# Editing an antibody Fv against the addiction module toxin RelE

Bacterial RelE, the target (residues unprefixed): MYRIEYGKQAIKALRKMPKNMRHRIMEKVNTLASAPFYAANVKKLSGSENVYRLRVADWRIVYIVEDDRLLISIVKIDARGGVYK

Starting Fv (heavy chain H: and light chain L:, each numbered sequentially): VH: EVQLQESGPSLVKPSQTLSLTCSVTGDSVTNLQWSWIRKFPGNKLEYMGYINRSGSTYYHPSLKSRISITRDTSKNQHYLQLSSVTTEDTATYYCANRSSEYWGEGTLVTVSA VL: DIVLTQSPATLSVTPGDSVSLSCRASQSVSYRFHWYQQKSHESPRLLIKYELLSVSGIPSRFSGSGSGTDFTLSINSVETEDFGMYFCQQESREGTTFGGGTKLEIK

Every structure and effect on binding here is a computational prediction, not a measurement.

## L:Lys49Leu

Framework residue L:Lys49 forms salt bridges with Glu5 and Glu66, close to the like-charged Arg69. In the presence of L:Lys49Leu, predicted binding appears greatly diminished, so the starting design remains the current lead. The variant cannot be placed reliably on the target. Leucine cannot pair with either carboxylate, which probably outweighs any relief from repulsion.

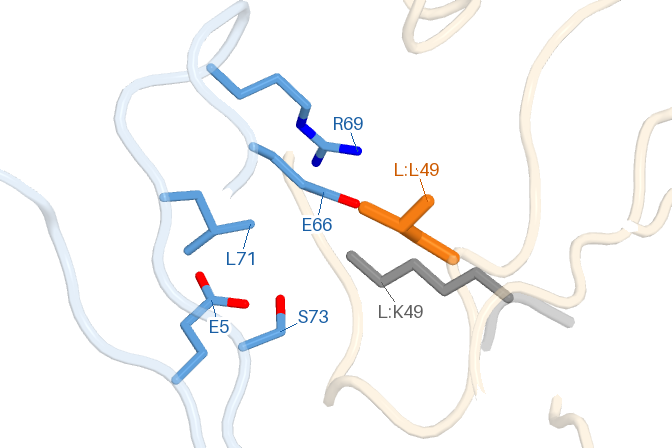
L:Lys49Leu beside Glu5, Glu66 and Arg69, with the old side chain gray, the new one orange and target residues blue. Each close-up shows one of several predicted models, with close polar atoms joined by dashes; only those that persist from model to model count as bonds in the text.

## H:Leu32Ala

In CDR-H1, H:Leu32 rests against the target's loop residue Asp68. With H:Leu32Ala, the binder is expected to bind less tightly, and the edit is dropped. The binding position becomes uncertain. Alanine may be too small to support the CDR against Asp68.

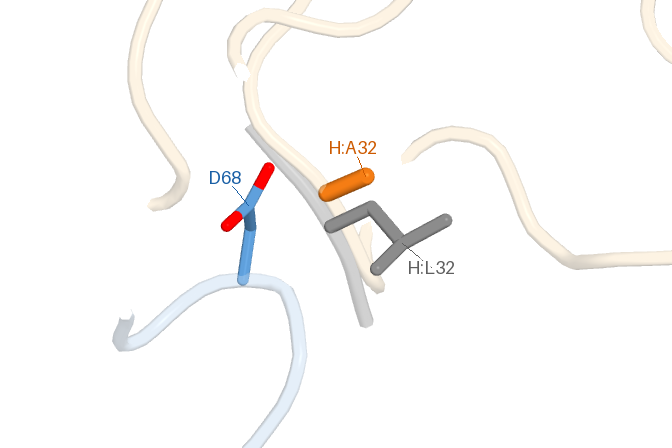
H:Leu32Ala near Asp68.

## H:Tyr50Phe

H:Tyr50, in CDR-H2, only grazes Glu49. Predicted binding strength for the H:Tyr50Phe variant seems about level with the current lead, which stays. Phenylalanine makes no lasting target contact, and the missing hydroxyl apparently contributed little.

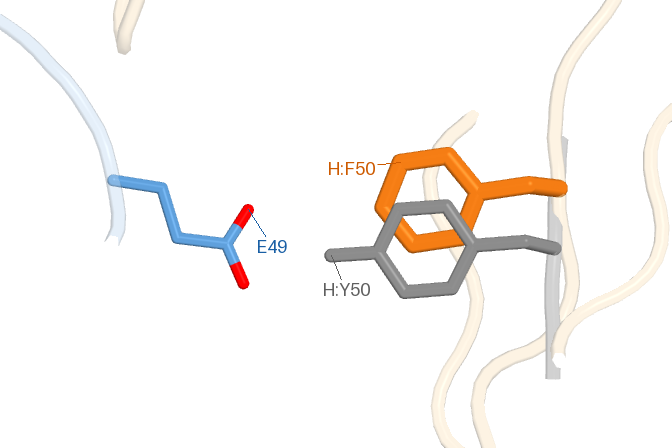
H:Tyr50Phe near Glu49.

## H:Glu101Ser + L:Ser54Gln

H:Glu101, in CDR-H3, forms a salt bridge with Arg69, while L:Ser54, in CDR-L2, has no stable target contact. The combined change is predicted to help binding, and this variant becomes the current lead.

H:Ser101 still lies against Arg69, and L:Gln54 brushes Lys8. L:Arg32 gains a salt bridge to Glu49, and both it and L:Tyr50 hydrogen-bond to Asn50, while some contacts with Asp68 and Ser48 disappear. The interface may settle better overall, but neither edit can be credited alone.

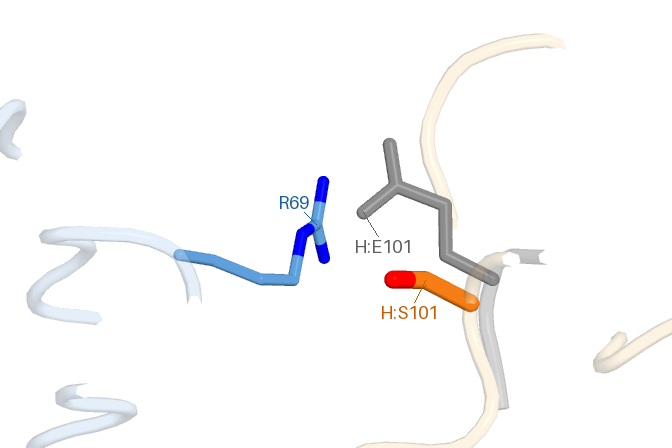
H:Glu101Ser beside Arg69.

## H:Arg98Asn + L:Gln54Ser

H:Arg98, in CDR-H3, has a salt bridge to Glu49 and a backbone hydrogen bond to Asp68; L:Gln54 just reaches Lys8. Our model suggests that the pair strongly hinders recognition of the target, and it is discarded.

L:Ser54 still brushes Lys8, but H:Asn98 disengages, and its neighbors H:Asn97 and H:Ser99 lose their hydrogen bonds to Asp68. A loosened CDR-H3 is a plausible cause, though the edits are not separated.

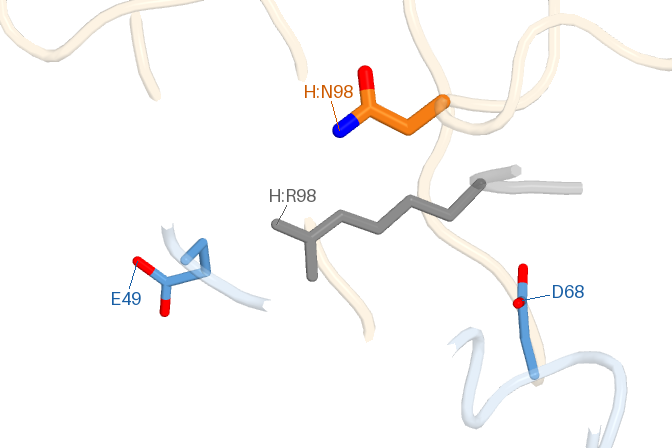
H:Arg98Asn with Glu49 and Asp68.

## L:Arg32Leu

In CDR-L1, L:Arg32 pairs with Glu49 and hydrogen-bonds to Asn50. Swapping in L:Arg32Leu should, by prediction, leave the Fv a stronger binder, and the variant becomes the current lead.

Leucine nestles against Val51 and Ile64 on the target's strands. L:Tyr50 trades its hydrogen bond to Asn50 for one to Glu66, and L:Lys49 regains Glu5. Covering nonpolar surface likely pays more here than polar bonds to a loop, which compete with water.

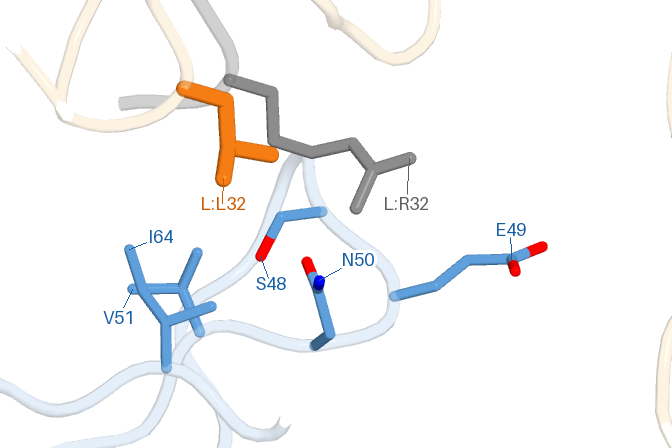
L:Arg32Leu among Glu49, Asn50, Val51 and Ile64.

## H:Asn31Ser + L:Leu53Ile

H:Asn31, in CDR-H1, skims Asp67 and Asp68, and L:Leu53, in CDR-L2, lies against Glu5 and Gly7. With both edits present, predicted binding appears essentially unaffected, so neither is kept. H:Ser31 and H:Arg98 now lean on Asp68, while L:Ile53 retains only Gly7. These conservative swaps may simply exchange minor contacts.

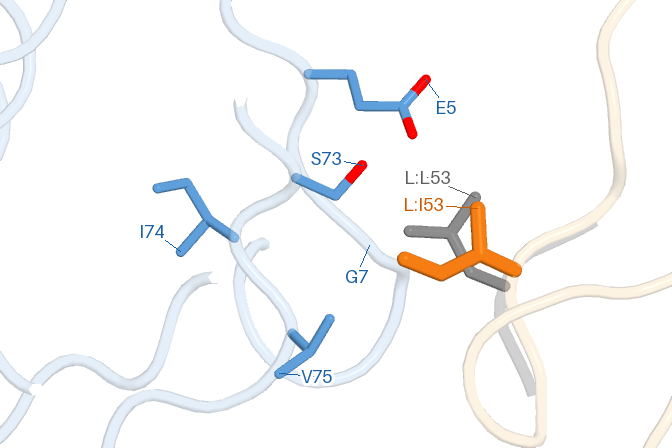
L:Leu53Ile near Glu5 and Gly7.

## L:Leu53Glu + L:Thr96Ser

L:Leu53 contacts Glu5 and Gly7, whereas L:Thr96, in CDR-L3, makes no steady contact. With L:Leu53Glu + L:Thr96Ser, the binder is expected to bind more tightly, and both edits join the current lead.

L:Glu53 stays against Gly7 and hydrogen-bonds to the backbone of helix residue Lys8; L:Ser96 remains off the target. L:Leu52 meets Lys8, H:Arg98 meets Asp68 and L:Arg93 bonds backbone to backbone with Gly47, although L:Lys49 loses Glu5. A carboxylate suits an exposed backbone amide, but an indirect contribution from L:Ser96 is also possible.

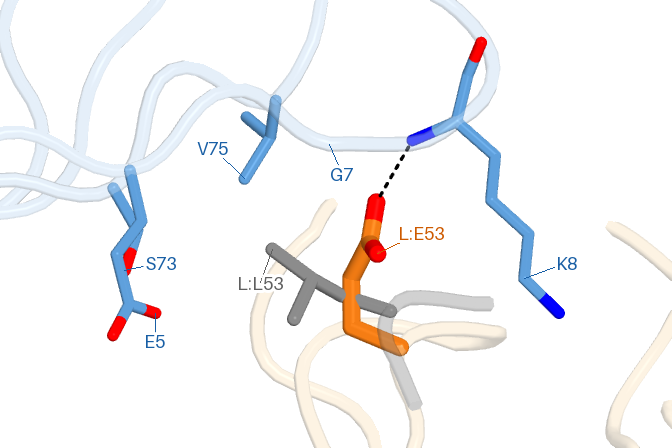
L:Leu53Glu beside Glu5, Gly7 and Lys8.

## H:Gln33Ser + H:Ser99Tyr

H:Gln33, in CDR-H1, hydrogen-bonds to Asp67 and touches Asp68. H:Ser99, in CDR-H3, touches Glu66 and holds Asp68 through backbone and side-chain hydrogen bonds. Predicted binding strength for this variant seems lower than for the current lead, which stands.

H:Ser33 hardly reaches either aspartate. H:Tyr99 lies against Glu66 and Asp68 but bonds to Asp67 instead, and H:Arg98 releases Asp68. Together, the edits may thin the hydrogen bonding to this acidic loop too far.

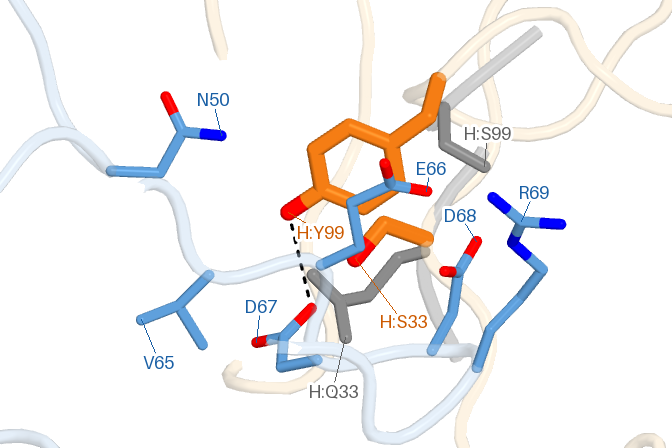
H:Gln33Ser + H:Ser99Tyr around Glu66, Asp67 and Asp68.

## H:Ser99His

Here H:Ser99, which bonds to Asp68 and contacts Glu66, is edited alone. The H:Ser99His change is predicted to hurt binding and is not adopted. Histidine touches both residues without hydrogen-bonding to either, and H:Arg98 no longer rests against Asp68. The likely cost is losing serine's bonds with nothing to replace them.

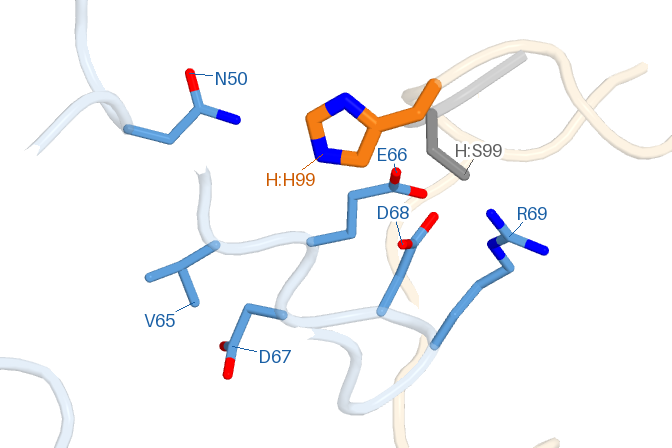
H:Ser99His beside Glu66 and Asp68.

## H:Gln33Ser + H:Ser101Glu

H:Gln33 engages Asp67 and Asp68, while H:Ser101 now only skims Arg69. Our model suggests that this pair greatly hinders recognition, so the current lead is retained.

H:Ser33 hydrogen-bonds to Asp68 rather than Asp67, and H:Glu101 restores the salt bridge to Arg69. H:Ser99 loses Glu66, and L:Arg93 approaches the like-charged Lys44. These mixed changes do not readily explain so large a drop, and they show that an added salt bridge guarantees nothing.

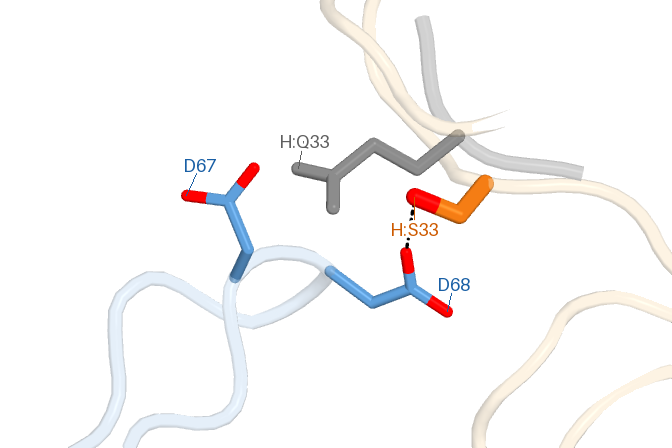
H:Gln33Ser near Asp67 and Asp68.

## L:Phe33Leu + L:Glu53Ser

L:Phe33, in CDR-L1, has no persistent target contact; L:Glu53 touches Gly7 and bonds to the Lys8 backbone. Swapping in both edits is predicted to leave a much weaker binder, and they are set aside. No dependable binding arrangement emerges. Serine may be too short to reach Lys8, or leucine may give CDR-L1 less support.

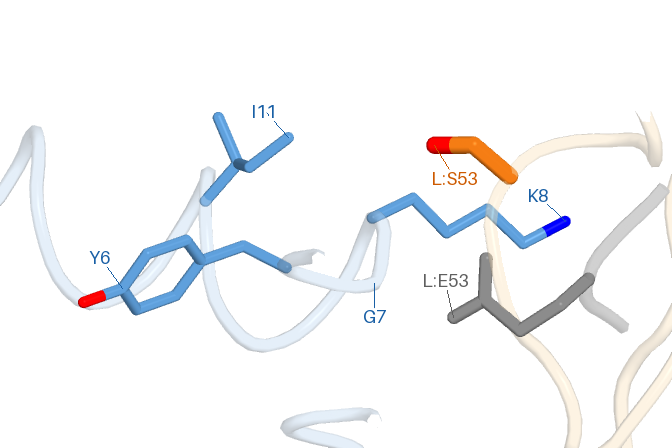
L:Glu53Ser near Gly7 and Lys8.

## H:Ser99Tyr

H:Ser99, the partner of Glu66 and Asp68, now becomes tyrosine with H:Gln33 intact. In the presence of H:Ser99Tyr, predicted binding appears about the same, and the current lead keeps serine.

Tyrosine contacts Glu66 and Asp68 and, unlike histidine, hydrogen-bonds to Asp67, perhaps offsetting the bonds lost to Asp68. This points to H:Gln33Ser as the liability in their earlier pairing, at least alongside tyrosine.

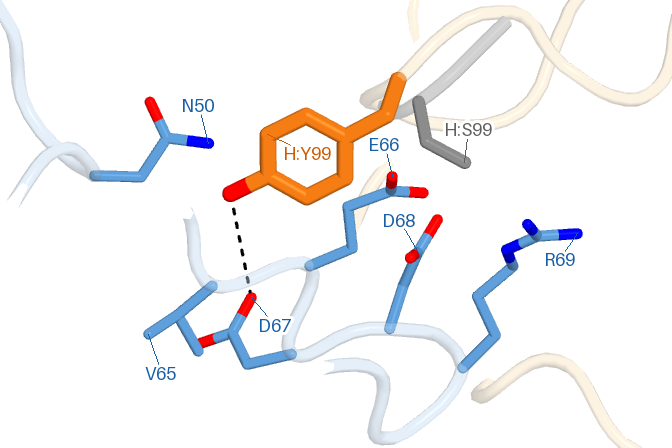
H:Ser99Tyr beside Glu66, Asp67 and Asp68.

## H:Ser99Tyr + L:Glu91Ile

H:Ser99 grips Asp68 and touches Glu66, while L:Glu91, in CDR-L3, makes no regular target contact. With this pair, the binder is expected to bind far less tightly, and the variant is dropped.

H:Tyr99 now bonds to Asn50, and H:Gln33 and H:Arg98 lose contacts with Asp68. Since tyrosine alone is tolerated, L:Glu91Ile is implicated in this combination. Isoleucine also stays off the target, so it presumably acts indirectly, perhaps by shifting neighboring loops.

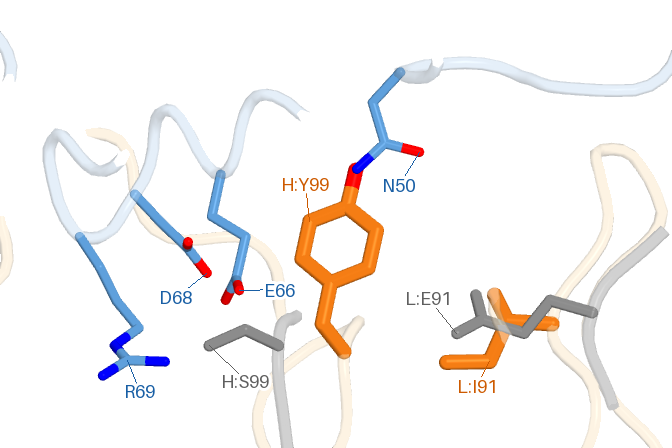
H:Ser99Tyr + L:Glu91Ile with Asn50, Glu66 and Asp68.

## H:Ser99His + L:Arg93Tyr

H:Ser99 bonds to Asp68 beside Glu66, and L:Arg93, in CDR-L3, lies against Gly47 with a hydrogen bond between their backbones. Predicted binding strength for this variant seems far lower than for the current lead, which is unchanged.

H:His99 keeps only Glu66. L:Tyr93 covers Gly47 and Ser48 but lacks the backbone bond. The drop exceeds that of histidine alone, suggesting an added cost from loosening this second anchor.

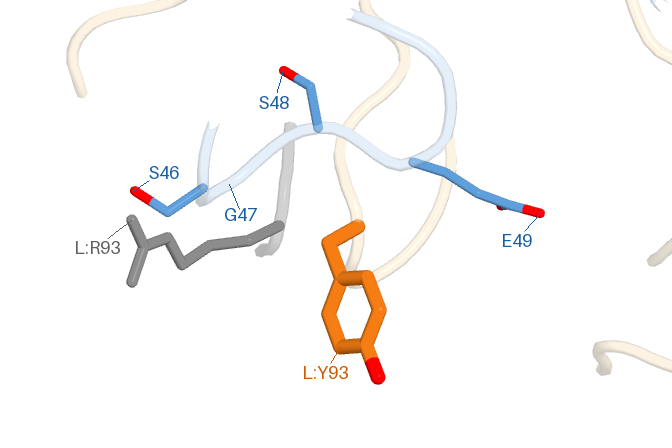
L:Arg93Tyr beside Gly47 and Ser48.

## The resulting design

The best design carries H:Glu101Ser + L:Arg32Leu + L:Leu53Glu + L:Ser54Gln + L:Thr96Ser. It is predicted to bind far better than the starting Fv, with a confidently modelled interface.

Its sequence: VH: EVQLQESGPSLVKPSQTLSLTCSVTGDSVTNLQWSWIRKFPGNKLEYMGYINRSGSTYYHPSLKSRISITRDTSKNQHYLQLSSVTTEDTATYYCANRSSSYWGEGTLVTVSA VL: DIVLTQSPATLSVTPGDSVSLSCRASQSVSYLFHWYQQKSHESPRLLIKYELEQVSGIPSRFSGSGSGTDFTLSINSVETEDFGMYFCQQESREGSTFGGGTKLEIK

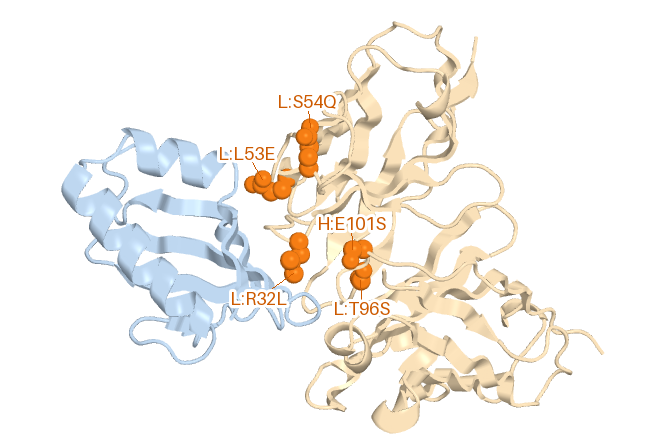
The whole complex, with the target pale blue, the binder pale orange and side chains that differ from the start as orange spheres.

## What RelE wants from a binder

On the target's strands, the predictions favor nonpolar and aromatic side chains: L:Leu32 against Val51 and Ile64, L:Tyr31 against Val62 and Val75, and L:Tyr50 across Ile64, Ser73 and Val75. Glu66 is best met by the L:Tyr50 hydroxyl and the positive charge of L:Lys49.

At the Asp67–Asp68 loop, they favor hydrogen-bond donors, supplied by H:Gln33, H:Arg53, H:Asn97, the H:Arg98 backbone and H:Ser99, where tyrosine is also tolerated. Bonds to the target's backbone, from L:Glu53 to Lys8 and L:Arg93 to Gly47, appear to secure the edges, though neither is tested alone.

The predictions argue against leucine at L:49, alanine at H:32 and unreplaced losses of hydrogen bonds to the acidic loop. They also caution against assuming that a residue off the target, such as L:Glu91, is free to change, or preserving salt bridges for their own sake: the best design does without those to Glu49 and Arg69.